# Side-chain edits in an antibody Fv against a DsrE family protein

The target is a DsrE family protein from Halobacteria.

Target sequence (residues unprefixed below): MNAVFHLSSGDVSDWRHALANVRNLLDDDTAETDDVVLLANGDAVHLFVEGSPLSRAVRSLDGDVRCLGCRNSLSGRDIPHSKLLSNVDTVPAGVGELTRLQHDGYAYLKVP

Starting Fv (heavy chain H:, light chain L:, each numbered sequentially): VH: EVTLKESGPALVKPTQTLTLTCTFSGFSHKRKRLNVGWIRQPPGKALEWLANINLNDIFYYNPSLKNRLTISKDTSKNQVVLTMTNMDPVDTATYYCARIMSDAFEVWGQGTMVTVSS VL: DIQMTQSPSSLSASVGDRVTITCLASEDLRYKVAWYQQKPGKAPKLLIYANQTHSSGVPSRFSGSGSGTDYTLTISSLQPEDFATYYCQQYKGGPLTFGGGTKVEIK

Predicted starting complex, target first:
Amino acid sequence: MNAVFHLSSGDVSDWRHALANVRNLLDDDTAETDDVVLLANGDAVHLFVEGSPLSRAVRSLDGDVRCLGCRNSLSGRDIPHSKLLSNVDTVPAGVGELTRLQHDGYAYLKVP
Amino acid sequence: EVTLKESGPALVKPTQTLTLTCTFSGFSHKRKRLNVGWIRQPPGKALEWLANINLNDIFYYNPSLKNRLTISKDTSKNQVVLTMTNMDPVDTATYYCARIMSDAFEVWGQGTMVTVSS
Amino acid sequence: DIQMTQSPSSLSASVGDRVTITCLASEDLRYKVAWYQQKPGKAPKLLIYANQTHSSGVPSRFSGSGSGTDYTLTISSLQPEDFATYYCQQYKGGPLTFGGGTKVEIK
């Protein structure tokens, strides 16, 4: 089964909670997951920028989780692609991708 | 950062079985999720998909080569192994392994050239 | 099998030009298309998947567009490092198949 975690909060405490939930799903022996996505839009795109207080935790997801940033949110905050962590992919609009993923059968998990 | 490296013979005689190994490194420890495909490219020609193994150990093979291909994994060694039987000179190609994310090949190994000749 | 017809097979362009590469599929792909860049002697590099998702580090000058059977990779302002061969790939169904490639050369 496939899952997408949707993070839009700019609060670091919400980021910690979201990353813990992602890890809990990956470590849950009762769940068979194939594709796990962490998608950030709004202020949450700052989680994926170099210098983020949780950048090491985001980097540790490489190979296990697709980290997706919303390009509209990045552009609206003047964040260039060159400042994104190296395991972060981008989509034109975060909500557009969430809609496509749910249409493709991904379980949607709003975090927090 | 996850990286992949192919290893195997550079030269194989016709009718022999080719064995290629894809070795992964750079995983975060404890969870070694292997979603891997094999692709080949004859010199100067297009890419051709061979086989995939997903995170749940489900195998997918190119139907045109299905009876010749076997894919397996050894998570203790961080390896995926491809065997291809009854090699022929037309199978001369660079062989790549690649990590699959969202059904695309996101991280590729450097490739290994395999020549099949008498 | 889903056939991918990629065009043109080669093109020449100058730095700064807008370049478009087209893939025509034998059936509706429902956006399940990827684009790769390959430089001589190197492995392919994923640029775009799911038609519009940029892989990490891919410059904004690259974009994917299209729907149904017709998909396009666009380079809005060609740079010297963009001279390479480009491949489309479908992953909608059946055996995964690639286009024949488009070689982009400096004029």

Every structure and effect here comes from comparing computed models, not from measurement.

## Heavy CDR2

Q: Trial 1 makes H:N56M in the starting Fv, the initial working design. H:Asn56 hydrogen-bonds to Asp34. How would affinity compare?

A: Predicted affinity is far lower. The variant has no reliable pose. Methionine may suit this acidic loop poorly, but the contacts don't explain so large a drop.

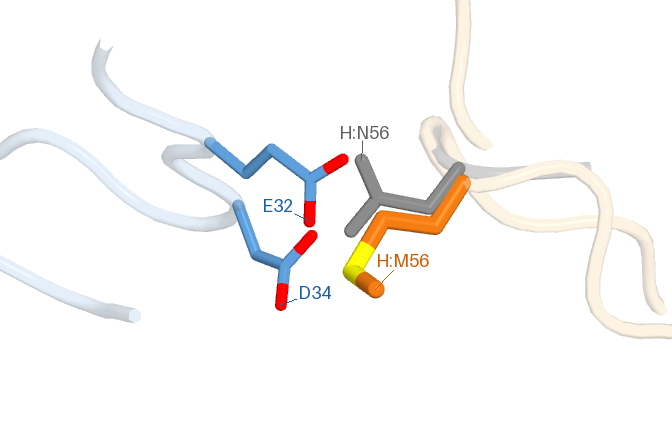
H:N56M overlaid on the earlier pose, with the old side chain gray, the new orange, and target Glu32 and Asp34 blue. Each close-up shows one of several predicted models, with close polar atoms joined by dashes; the text follows the consensus of the predictions, so the two can differ.

## Light CDR2

Q: L:Thr53 rests against Val91 on a target strand. Might trial 2, L:T53N, bind differently?

A: Yes, much poorer binding is expected. No dependable complex emerges. Asparagine stays polar but lacks threonine's branched shape, which may matter against Val91.

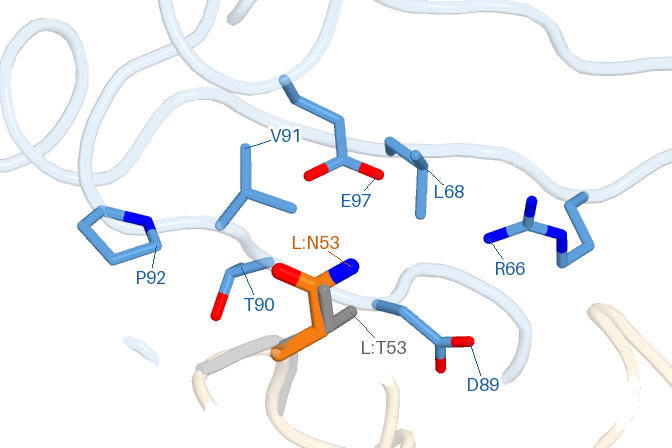
L:T53N overlaid near Thr90, Val91 and Pro92.

Q: How would trial 3, L:T53V, at that same Val91 contact, change the interaction?

A: It is predicted to weaken it greatly. The pose is again uncertain. Valine keeps the shape but lacks the hydroxyl, so the position seems to need both.

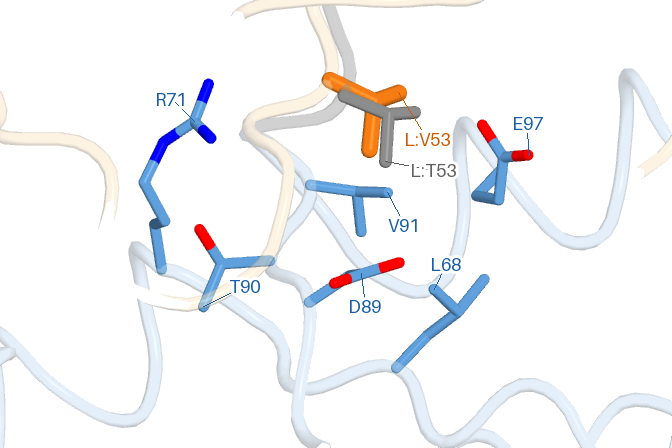
L:T53V overlaid near Leu68, Val91 and Glu97.

Q: Next to L:Thr53 and its Val91 contact, L:His54 lies against Arg71 and shares a backbone hydrogen bond with Thr90. What outcome is expected for trial 4, L:T53N/L:H54L?

A: Binding is likely to be severely impaired. The Fv cannot be placed reliably. L:T53N does that alone, so leucine's share is unknown.

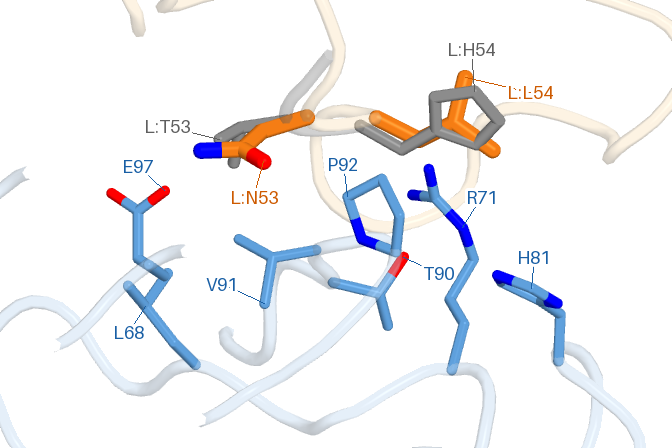
L:T53N/L:H54L overlaid near Arg71, Thr90 and Val91.

Q: Consider trial 5, L:H54Y, at the histidine touching Arg71 and Thr90. Does it raise, lower or preserve binding?

A: It raises predicted binding and joins the working design. L:Tyr54 keeps both contacts and also reaches Pro92, so its larger ring probably covers more surface. Elsewhere, H:Arg33 gains a hydrogen bond to the Asp64 backbone, while H:Arg31 loses its Asp64 salt bridge and L:Gln52 its backbone hydrogen bond to Arg71.

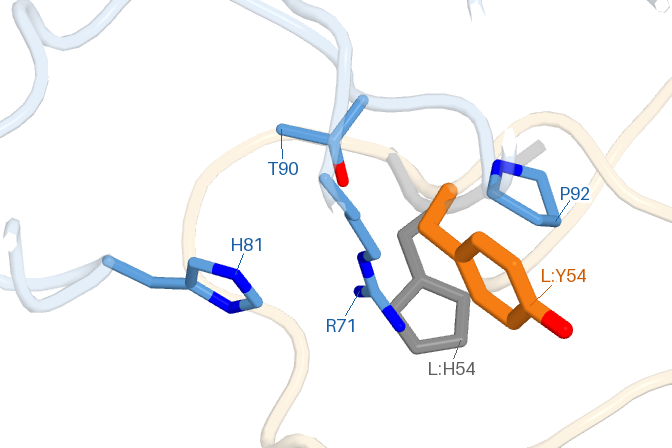
L:H54Y with Arg71, Thr90 and Pro92.

## Light CDR1 and CDR2

Q: L:Lys32 forms a salt bridge with Asp104 on a target helix. Imagine the working design with only L:K32N, trial 6. How would affinity compare?

A: Modelled affinity is far lower. L:Asn32 makes no lasting contact, H:Arg33 loses its bond to the Asp64 backbone, and H:Leu55 leaves Asp34. Short, neutral asparagine presumably cannot replace lysine's reach and charge.

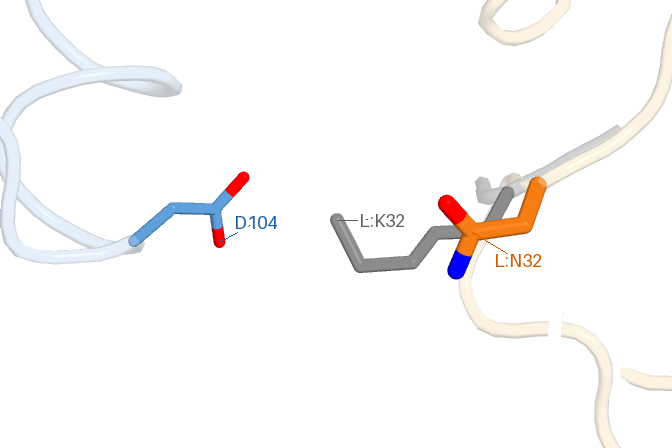
L:K32N with Asp104.

Q: L:Tyr54 contacts Arg71, Pro92 and the Thr90 backbone. Might trial 7, L:Y54L, bind better or more poorly?

A: Far poorer binding is expected. No trustworthy pose results, suggesting that hydrophobic bulk cannot substitute for a flat ring here.

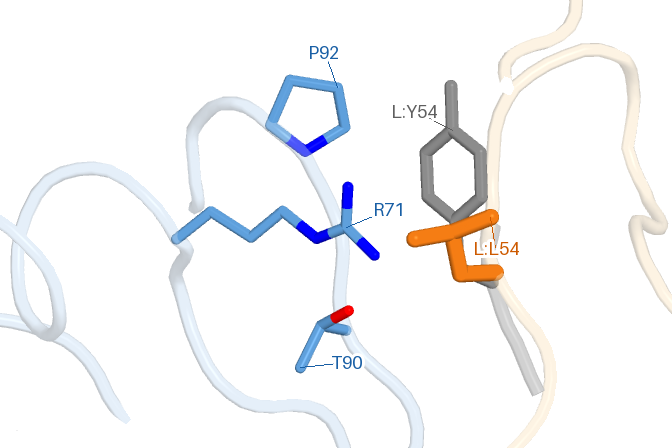
L:Y54L overlaid near Arg71, Thr90 and Pro92.

## Heavy CDR1

Q: H:Arg31 grazes Thr33 and Asp64. H:Arg33 lies against Asp64, forming a salt bridge and a hydrogen bond to its backbone. How would trial 8, H:R31K/H:R33G, change the interaction?

A: It would weaken it, by prediction. H:Lys31 only brushes Leu26, H:Gly33 has no stable partner, and H:Leu55 and H:Asn56 both lose Asp34. Glycine may loosen the loop, but neither edit is isolated.

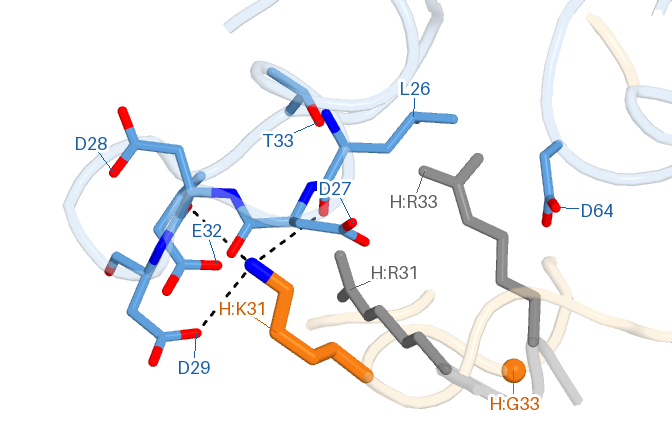
H:R31K/H:R33G with Leu26, Thr33 and Asp64.

Q: Trial 9, H:R33H, replaces only the arginine holding Asp64. What outcome is expected?

A: Predicted binding is comparable, and the working design keeps arginine. H:His33 makes no persistent contact, so the Asp64 interactions seem dispensable, and their loss alone probably doesn't explain trial 8.

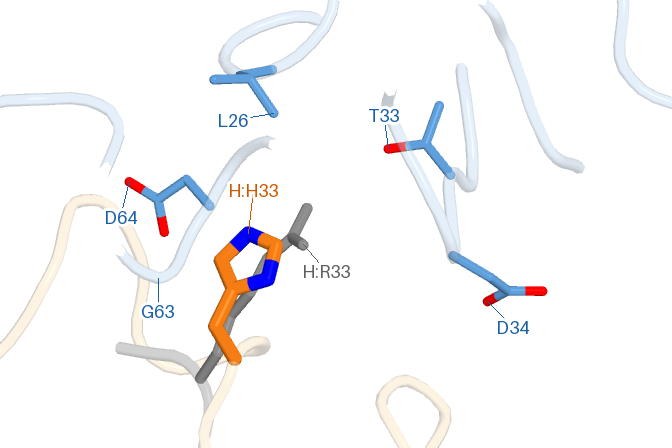
H:R33H with Thr33, Asp34 and Asp64.

## Light CDR2, with heavy CDR1

Q: L:Ser56 hydrogen-bonds to the Ser86 backbone and, through its own backbone, to Asp89. Does trial 10, L:S56D, raise, lower or preserve binding?

A: It sharply lowers predicted binding. The complex has no settled arrangement. Aspartate cannot donate serine's side-chain hydrogen bond and probably repels Asp89.

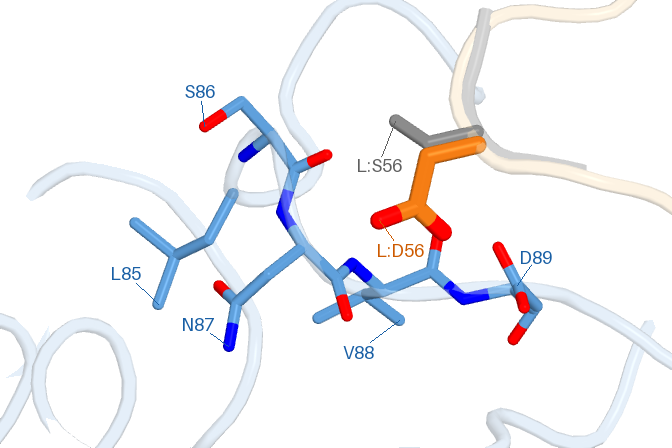
L:S56D overlaid near Leu85, Ser86 and Asp89.

Q: Imagine trial 11, L:Y54D, at the tyrosine contacting Arg71, Thr90 and Pro92. How would affinity compare?

A: Computed affinity is much lower. No reliable pose appears. Aspartate could in principle pair with Arg71, but the site seems to prefer a ring to an opposite charge.

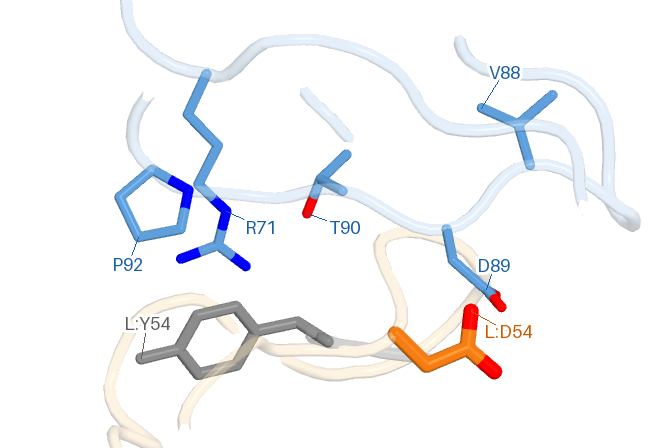
L:Y54D overlaid near Arg71, Asp89 and Pro92.

Q: H:Ser28 has no regular target contact, and L:Gln52 rests on Pro92. Might trial 12, H:S28K/L:Q52D, bind differently?

A: Yes, far poorer binding is expected. H:Lys28 skims Asp64. L:Asp52 keeps Pro92 and adds an Arg100 salt bridge and a backbone hydrogen bond to Arg71, while H:Arg31 bonds to the Asp28 backbone. However, L:Tyr54 loses Pro92 and H:Arg33 its Asp64 salt bridge. Disturbed tyrosine packing may outweigh the gains, though either edit could be responsible.

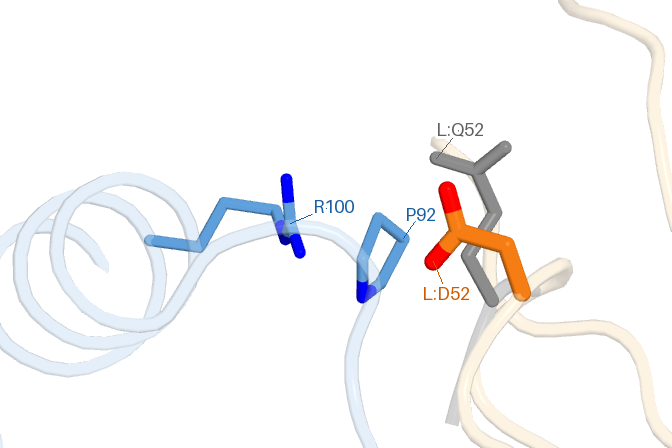
L:Q52D with Pro92 and Arg100.

Q: L:Ser55 makes only glancing contact with Asp89. How would trial 13, L:S55A, change the interaction?

A: It is predicted to weaken it. Alanine touches Asp89 just as lightly, so the contacts leave this unexplained.

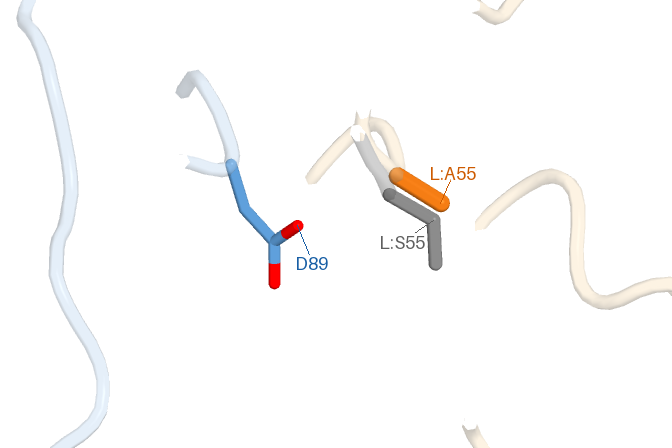
L:S55A with Asp89.

## Heavy CDR3 and CDR1

Q: H:Glu106 in CDR3 sits near Asp89 in the starting Fv but has no consistent contact in the working design. What outcome is expected for trial 14, H:E106R?

A: Predicted binding improves, and the edit is carried forward. H:Arg106 forms a salt bridge with Asp89, so the charge reversal probably turns an unfavorable neighbor into an attractive one.

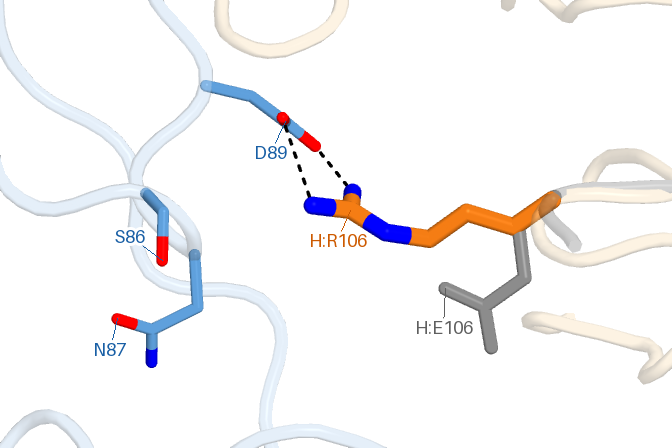
H:E106R with Ser86, Asn87 and Asp89.

Q: H:His29 in CDR1 lightly touches Leu26, Asp27 and Asp64. Does trial 15, H:H29Y, raise, lower or preserve binding?

A: It roughly preserves modelled binding and is not kept. H:Tyr29 leans on Arg23 and hydrogen-bonds to Asp27, while H:Arg33 settles against Asp64. These additions may merely repay the cost of displacing water.

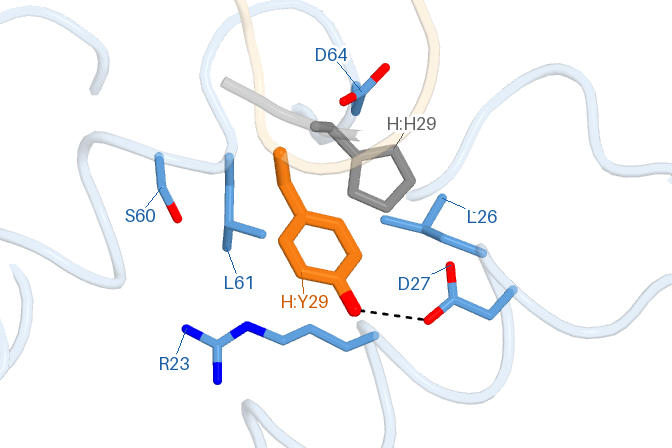
H:H29Y with Arg23, Leu26, Asp27 and Asp64.

Q: H:Asp103 in CDR3 has no lasting target partner. With only H:D103N, trial 16, how would affinity compare?

A: Expected affinity is roughly unchanged, and the working design stands. Asparagine finds no partner either. L:Arg30 loses a salt bridge with Asp104, apparently at little cost.

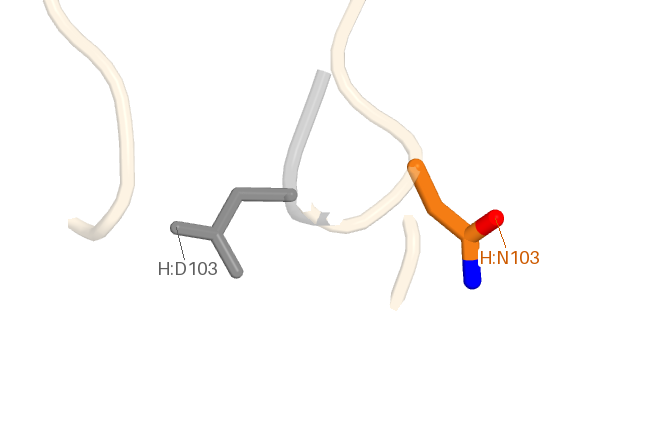
H:D103N, with the old binder overlaid on the new pose and no target residue close enough to draw.

## Light framework

Q: L:Tyr49 lies against Arg66 and Asp89 and hydrogen-bonds to both. Might trial 17, L:Y49Q, bind better or more poorly?

A: Much poorer binding is expected. The Fv's placement becomes uncertain. Glutamine can form hydrogen bonds but probably cannot span these two strand residues as the ring does.

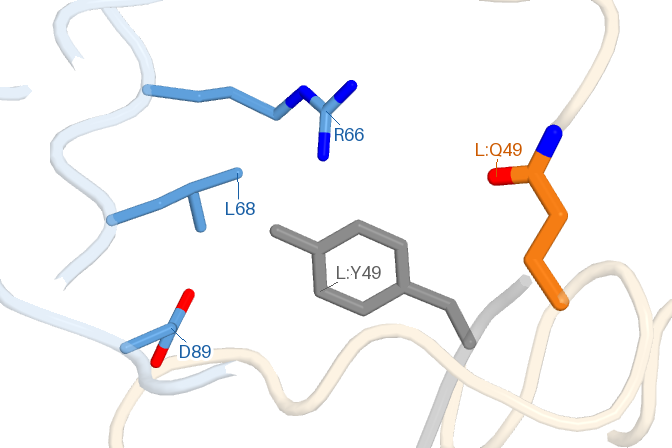
L:Y49Q with Arg66, Leu68 and Asp89.

## Heavy CDR2 and CDR3

Q: H:Leu55 rests against Asp34, while H:Ser102 just reaches Asp35, Arg66 and Tyr106. How would trial 18, H:L55E/H:S102L, change the interaction?

A: It is predicted to strengthen it, and both edits are kept. H:Leu102 nestles against Asp35 and Arg66, while H:Glu55 sits near the like-charged Asp34. H:Arg33 gains Asp64 packing and hydrogen bonds to the Thr33 and Asp34 backbones. H:Asn56 loses its Asp34 bond, and H:Arg99 its Gly63 contact. Leucine's packing may outweigh the repulsion, but neither edit is tested alone.

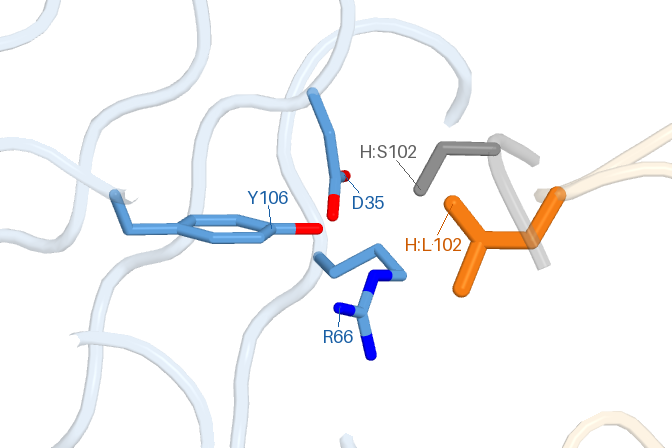
H:S102L with Asp35, Arg66 and Tyr106.

## The whole interface

The best design carries H:L55E/H:S102L/H:E106R/L:H54Y. It has a confidently modelled interface and is predicted to bind far better than the start.

Its sequence: VH: EVTLKESGPALVKPTQTLTLTCTFSGFSHKRKRLNVGWIRQPPGKALEWLANINENDIFYYNPSLKNRLTISKDTSKNQVVLTMTNMDPVDTATYYCARIMLDAFRVWGQGTMVTVSS VL: DIQMTQSPSSLSASVGDRVTITCLASEDLRYKVAWYQQKPGKAPKLLIYANQTYSSGVPSRFSGSGSGTDYTLTISSLQPEDFATYYCQQYKGGPLTFGGGTKVEIK

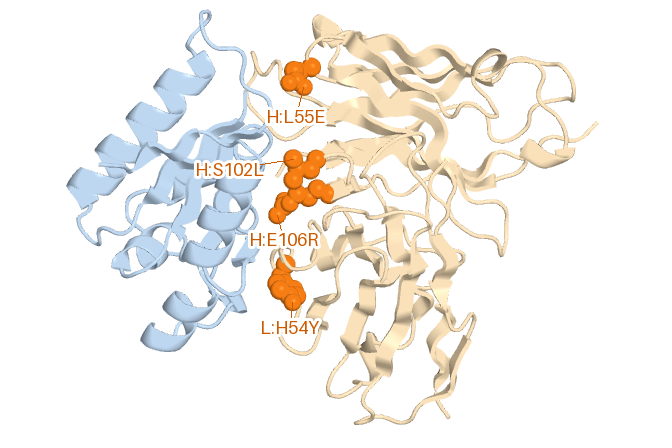
The final complex, with the target pale blue, the binder pale orange and side chains differing from the start as orange spheres.

The predictions favor a light chain closely fitted to target residues Ser86 through Pro92. That means tyrosine at L:49 across Arg66 and Asp89, threonine at L:53 against Val91, tyrosine at L:54 over Arg71 and Pro92, and serines at L:55 and L:56. They also favor keeping L:Lys32, although L:Arg30 holds Asp104 in the final model.

On the heavy chain, they favor arginine at H:106 facing Asp89, and H:Leu102 together with H:Glu55. H:Arg99 pairs with Asp62 and H:Met101 lies against Arg66, though neither is varied. Positions H:29, H:33 and H:103 tolerate the single edits tried.

The predictions disfavor removing the rings at L:49 or L:54, replacing L:Thr53 even with similar residues, aspartate at L:56, methionine at H:56, and the pairs H:R31K/H:R33G and H:S28K/L:Q52D. Extra contacts alone do not ensure better predicted binding, especially when light CDR2 packing is disturbed.